How does a small protein grip a helical target whose greasy side chains are interspersed with charged ones? Covering nonpolar surface generally pays, but stripping water from a charge is costly. That is the problem posed by this target, a DUF5667 domain-containing protein from Candidatus Kuenenbacteria.

Target: MNNQNQQPLTKDELTYALKEERGELVKLIKQEISLPIGEKIDKMAGQIESIQTHQLKQDTRMDKMEERFIKKSTEDKNEILNSNDKLMAELKKKNEEEAAHSLSHIQIKNNLLNHEHRLQALEPQPV

Starting binder: MLEEALRGARRVRAYAEELFKDGRASPEDILEVILMFLQAQDEALELIAETADKEEFAKLMKKLRKEFAKEVIGVLRKGIEKLEEARRRR

Co-folded model of the target and the binder:
Amino acid sequence: MNNQNQQPLTKDELTYALKEERGELVKLIKQEISLPIGEKIDKMAGQIESIQTHQLKQDTRMDKMEERFIKKSTEDKNEILNSNDKLMAELKKKNEEEAAHSLSHIQIKNNLLNHEHRLQALEPQPV
Amino acid sequence: MLEEALRGARRVRAYAEELFKDGRASPEDILEVILMFLQAQDEALELIAETADKEEFAKLMKKLRKEFAKEVIGVLRKGIEKLEEARRRR
Repeated sequence: MNNQNQQPLTKDELTYALKEERGELVKLIKQEISLPIGEKIDKMAGQIESIQTHQLKQDTRMDKMEERFIKKSTEDKNEILNSNDKLMAELKKKNEEEAAHSLSHIQIKNNLLNHEHRLQALEPQPV
Repeated sequence: MLEEALRGARRVRAYAEELFKDGRASPEDILEVILMFLQAQDEALELIAETADKEEFAKLMKKLRKEFAKEVIGVLRKGIEKLEEARRRR
């Protein structure tokens, strides 16, 4: 039952987890290490938080780029499908015109044969 | 999956142990090791996220936190001990 909800983490969820786990590790380090280096660790925690914020902004930019790419790909797909529909309609129209043209040729032949037969009936016959 | 995710932490530990063994235990060296552990943790979480769903990720994240703490605390205590030794000799 639970195996049917296989949802991977979103980029936002991963970014939050990274930030949370970095904070927890820094807290652990501070608790275990007293300090000449405690002040440097506080400074580094600020730097790490800034890096995490930058990574989140980059991930957001990547997500927006992916959204734009998917939107463009969908629009291009729809344009191709519309162009195909127009081409198929033109082919159908040309096939119908070709069939009508063939029927017209058959009708012209039949009229010519009819006229030939009527002219032959008007020709003087011997006898 | 957890063993593969922990490889980064073990590489950092090995690097730090060689660094401290050679007598390099300045505060800057300890800070470098701390940064390396933080990077290794991010990489481990990213690796787990590539293959795990949300429930599995949460389980592995808890286990990873526990195992990373062991690696970090052990190495950093050695580094501080060497720092204190270096100060007494100067």

All structures and outcomes here are model predictions, not laboratory measurements. The binder has 90 residues in three helices. It starts without a reliable placement on the target, so its residues have no assignable contacts.

## Trial 1

Q: What does K54→E + L76→M + R77→K, all in helix 3, do?

A: It is predicted to be neutral and is not kept. E54 meets target F69 and M76 meets target I33, while K77 finds no lasting partner.

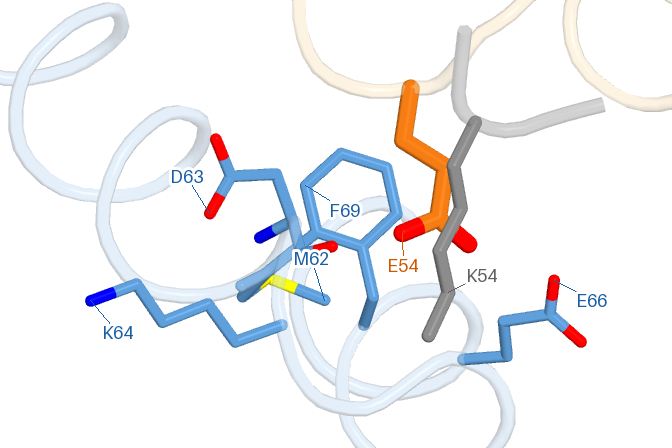
K54→E near target E66 and F69, with the old side chain gray, the new one orange and target residues blue. In every panel, a dashed line is a polar contact in that particular model; the text goes by what most predictions agree on, which may be fewer bonds.

## Trial 2

Q: How does R65→L + L76→P, in the same helix, fare?

A: It underperforms in silico, and the binder remains unplaced. Proline may disrupt the helix, though neither swap is tested alone.

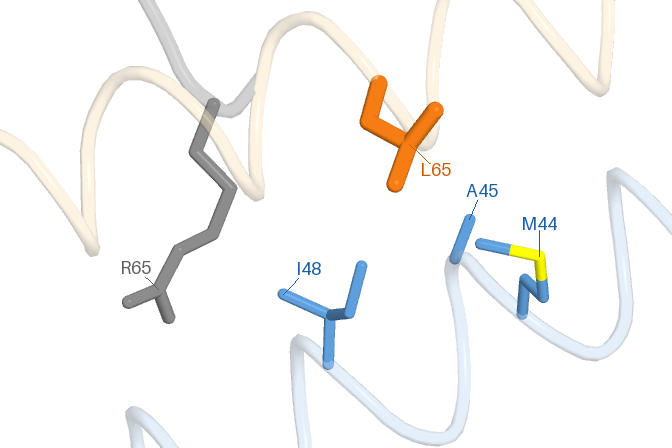
R65→L near target M44, A45 and I48.

## Trial 3

Q: What about I34→K + E55→L + F57→S, across helices 2 and 3?

A: The calculation disfavors it. No clear interface emerges, perhaps because two large nonpolar side chains become polar.

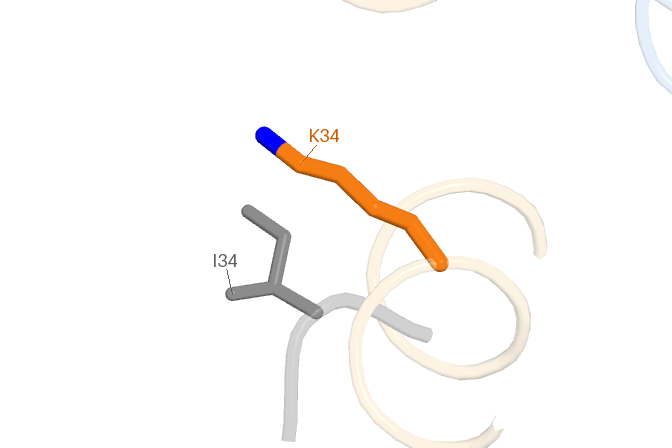
I34→K, with no target residue close enough to show.

## Trial 4

Q: What if helices 2 and 3 trade nonpolar residues, in I34→M + M61→I?

A: The score is about level, so the starting design stays. M34 rests against target I29 and I48, while I61 only grazes target E21.

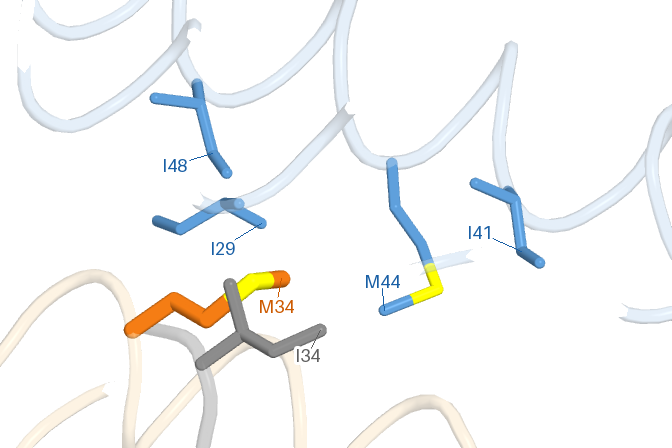
I34→M among target I29, I41, M44 and I48.

## Trial 5

Q: R65→N + V72→R moves a positive charge along helix 3. What follows?

A: The variant is less likely to bind, by the model, and offers no dependable contacts to explain why.

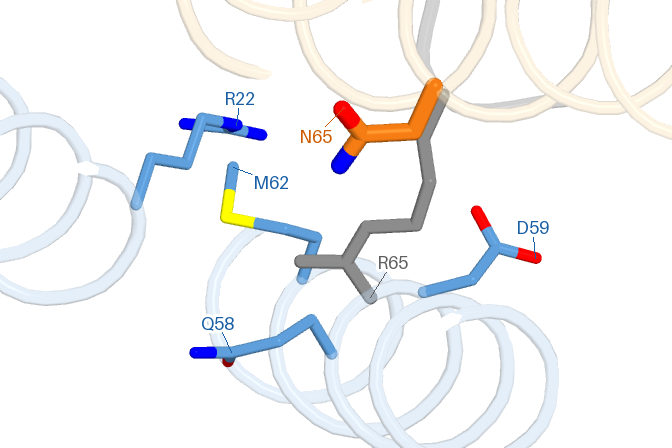
R65→N near target R22, Q58 and D59.

## Trial 6

Q: And R65→Y + V72→L, leaving both positions uncharged?

A: This is also inferior by the score, with its placement still uncertain.

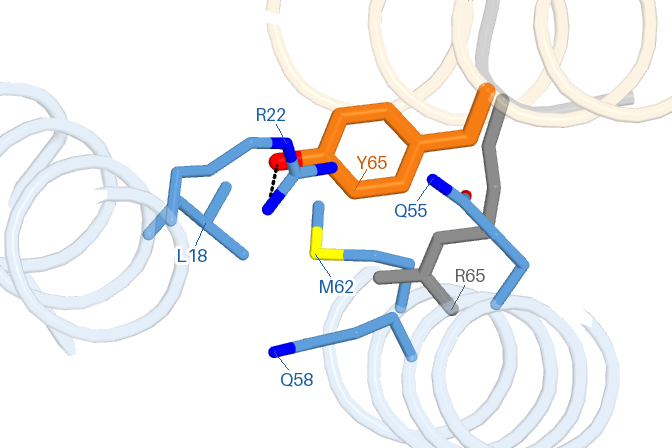
R65→Y near target L18, R22 and Q55.

## Trial 7

Q: Does K54→N, early in helix 3, matter alone?

A: It is predicted to be deleterious. Lysine's length or charge may be useful, but no trustworthy interface shows how.

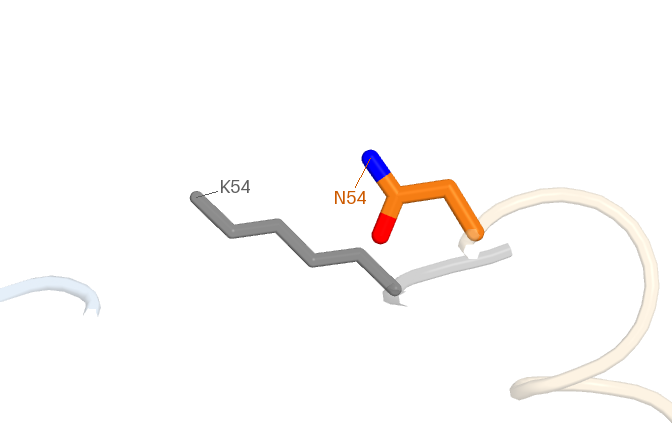
K54→N, with no target residue in drawing range.

## Trial 8

Q: E46→S + V72→L + I73→W removes an acid from helix 2 and adds bulk to helix 3. With what result?

A: It is disfavored by the calculation. Without a settled complex, the cause stays open.

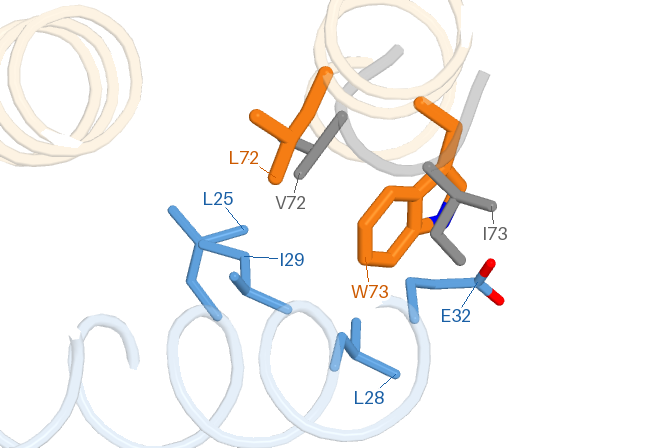
V72→L + I73→W near target L25, L28, I29 and E32.

## Trial 9

Q: What comes of D42→Y + D53→M + R87→V, removing charges from helix 2, the following loop and helix 3?

A: The trio underperforms in silico, again with no reliable contacts to interpret.

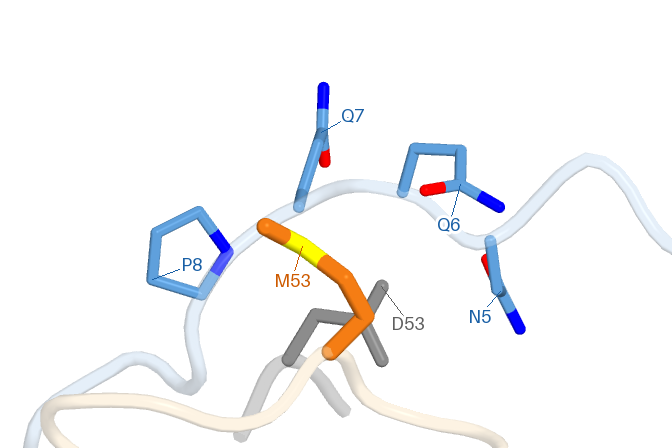
D53→M beside target N5, Q6, Q7 and P8.

## Trial 10

Q: How does E46→I + R77→K, in helices 2 and 3, compare with the unplaced start?

A: It is predicted to be beneficial and becomes the best design so far. I46 lies against target L18, and K77 forms a salt bridge with target E32. Isoleucine plausibly suits a leucine neighbor better than glutamate does. R77→K also appears in the neutral first trial, but neither swap is isolated.

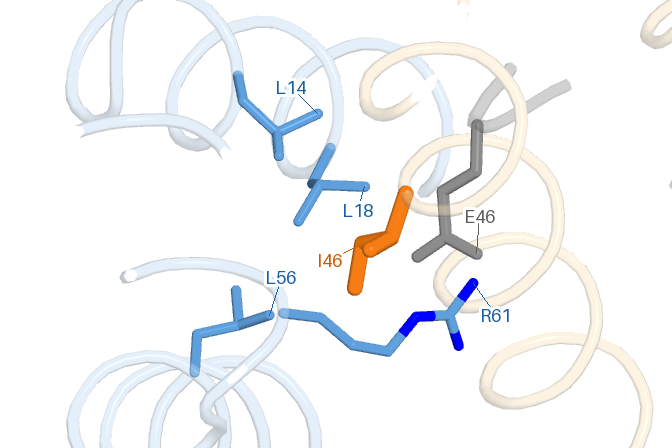
E46→I among target L14, L18, L56 and R61.

## Trial 11

Q: In helix 3, R65 now pairs with target E21, and V72 touches target L25 and I29. What does R65→A + V72→L do?

A: It is far inferior by the score, and the binder loses its defined placement. Alanine cannot make the salt bridge, and leucine may fit poorly in valine's space; either could be responsible.

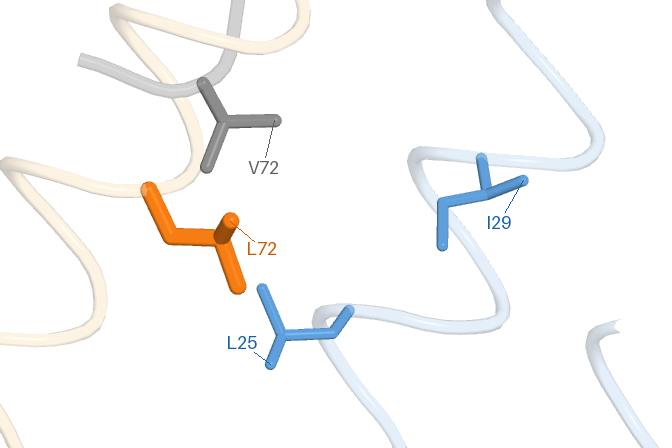
V72→L beside target L25 and I29.

## Trial 12

Q: I30, in helix 2, just brushes target L35. What happens with I30→V?

A: The swap is predicted to be neutral and is set aside. V30 contacts target M44 instead, apparently an even trade of nonpolar contacts.

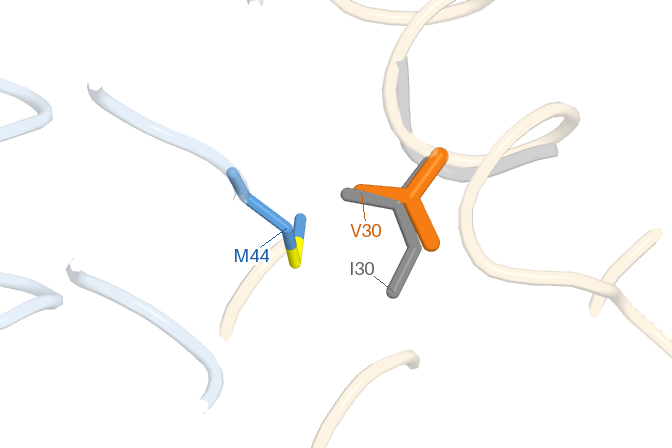
I30→V near target M44.

## Trial 13

Q: M61, in helix 3, leans on target E21. How does M61→R fare?

A: It outperforms in silico and is carried forward. Binder R61 rests on target A17 and E21 and forms salt bridges with target E20 and E21. The binder shifts, and its D53 leaves target N5. Charge pairing is the likely gain, since neither methionine nor the isoleucine tried earlier can offer it to these acids.

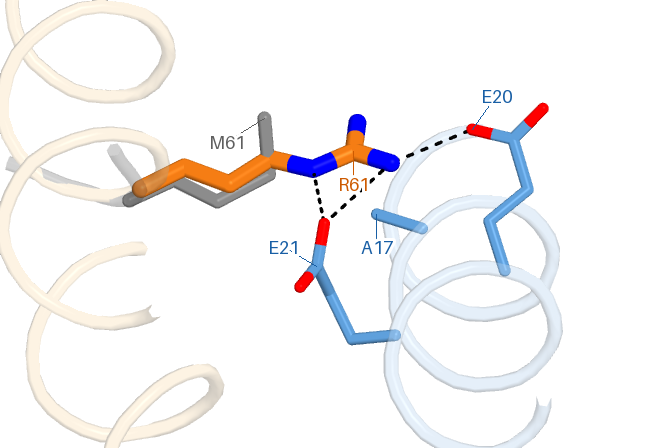
M61→R beside target A17, E20 and E21.

## Trial 14

Q: Binder L45, in helix 2, touches target L18 and E21; binder R65 meets target E21 and E24; binder V72 meets target L25 and I29. What about L45→H + R65→K + V72→M?

A: The calculation disfavors it. All three keep their neighbors, and K65 adds a salt bridge to target E24. New contacts form with target R61 and M65, but binder L38 loses target R22 and V26, and binder K54 loses target Q7. These losses, or a more polar residue against target L18, may outweigh the gains.

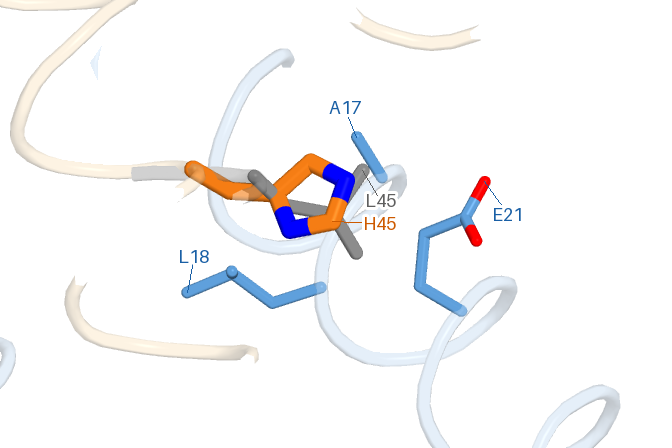
L45→H near target A17, L18 and E21.

## Trial 15

Q: In helix 2, binder L35 skims target I48 and binder Q39 lacks a stable partner, as does the terminal R90. What does L35→A + Q39→L + R90→Q bring?

A: It is superior by the score and is kept. A35 sits against target M44, while L39 reaches target I48 and M88. As the binder repositions, its R11 pairs with target D85, its D42 meets target Q52, and its D53 regains target N5. A small residue one turn from a new leucine may improve the nonpolar fit, though the credit cannot be divided.

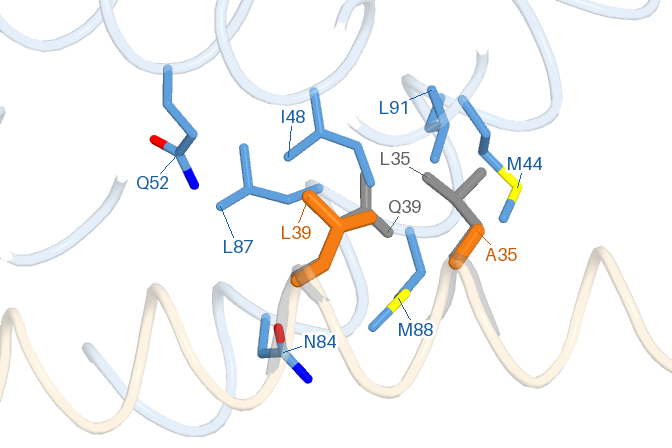
Q39→L + L35→A near target M44, I48 and M88.

## Trial 16

Q: Binder L39 touches target I48 and M88, the binder's loop residue A52 grazes target P8, and binder R61 bridges target E20 and E21. How does L39→I + A52→E + R61→K compare?

A: It is about as likely to bind, by the model, and is not adopted. I39 retains only target I48, E52 meets target P8 and M65, and K61 preserves both salt bridges, suggesting that either positive residue can serve. The binder shifts, losing contacts with target D85 and R22, so gains and losses may cancel.

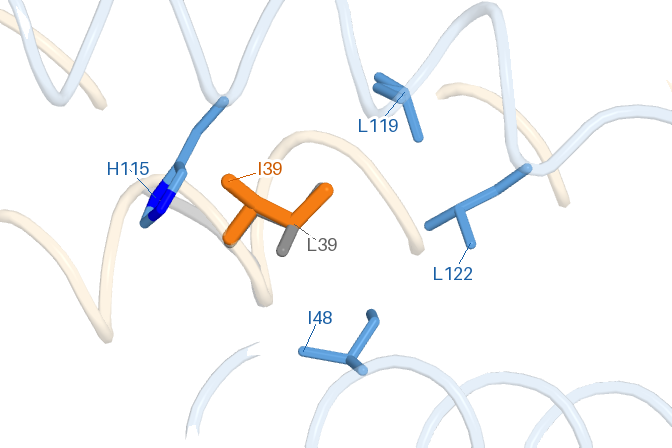
L39→I near target I48, H115 and L119.

## Trial 17

Q: Binder I30 now rests on target L35, while P27 in helix 2 and K63 in helix 3 have no persistent target partners. What follows from P27→D + I30→F + K63→E?

A: The set is favored by the calculation and retained. D27 meets target I37, and F30 covers target L35. With another shift, binder E50 gains a salt bridge to target R61, while binder R11 loses target D85 and binder L31 loses target M44. The ring may cover the target's loop better than isoleucine or valine, and aspartate often suits a helix's start, but no swap is isolated.

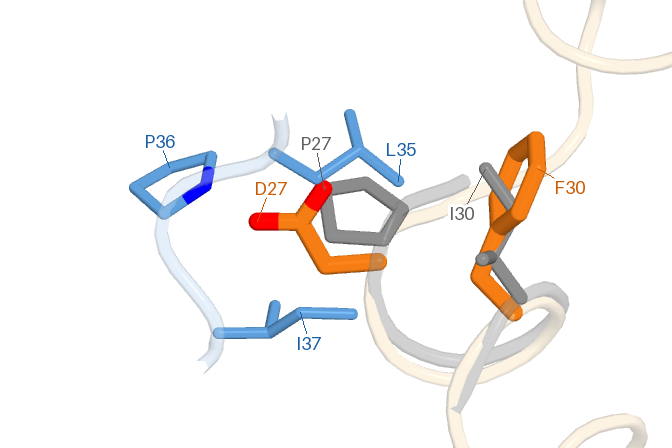
I30→F + P27→D beside target L35, P36 and I37.

## What the target wants

The design from trial 17 is the overall best, far superior to the start by the score and with a confidently predicted interface. It carries P27→D + I30→F + L35→A + Q39→L + E46→I + M61→R + K63→E + R77→K + R90→Q.

Final binder: MLEEALRGARRVRAYAEELFKDGRASDEDFLEVIAMFLLAQDEALILIAETADKEEFAKLRKELRKEFAKEVIGVLKKGIEKLEEARRRQ

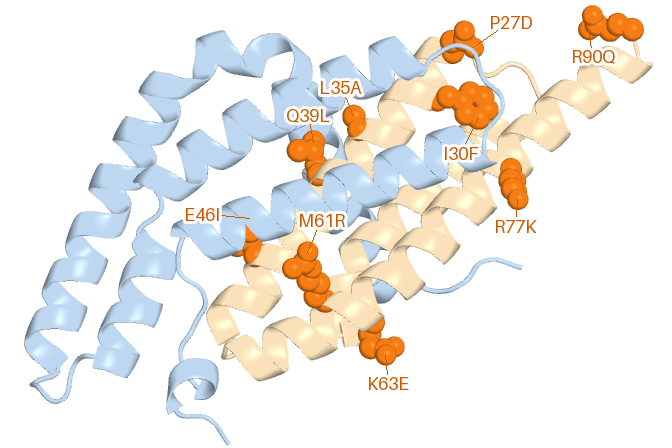
The final complex, with the target pale blue, the binder pale orange and side chains that differ from the start as orange spheres.

The predictions favor a nonpolar face across two binder helices. In helix 2, I34, a small A35, L38 and L39 cover the target patch around I29, M44 and I48. Binder L45 and I46 meet target L18, and binder F30 meets target L35. In helix 3, V72, I73 and L76 cover target L25, L28, I29 and I33.

Around that face, the predictions favor complementary charges. Binder K54, R61, R65 and K77 answer target E13, E20, E21 and E32, while binder D42 and E50 answer target R22 and R61.

They argue against asparagine at binder position 54. More tentatively, because these swaps come only in combinations, they discourage replacing binder R65, enlarging V72, charging position 34 or putting proline at 76. Extra salt bridges do not guarantee better predicted binding when packing is lost elsewhere.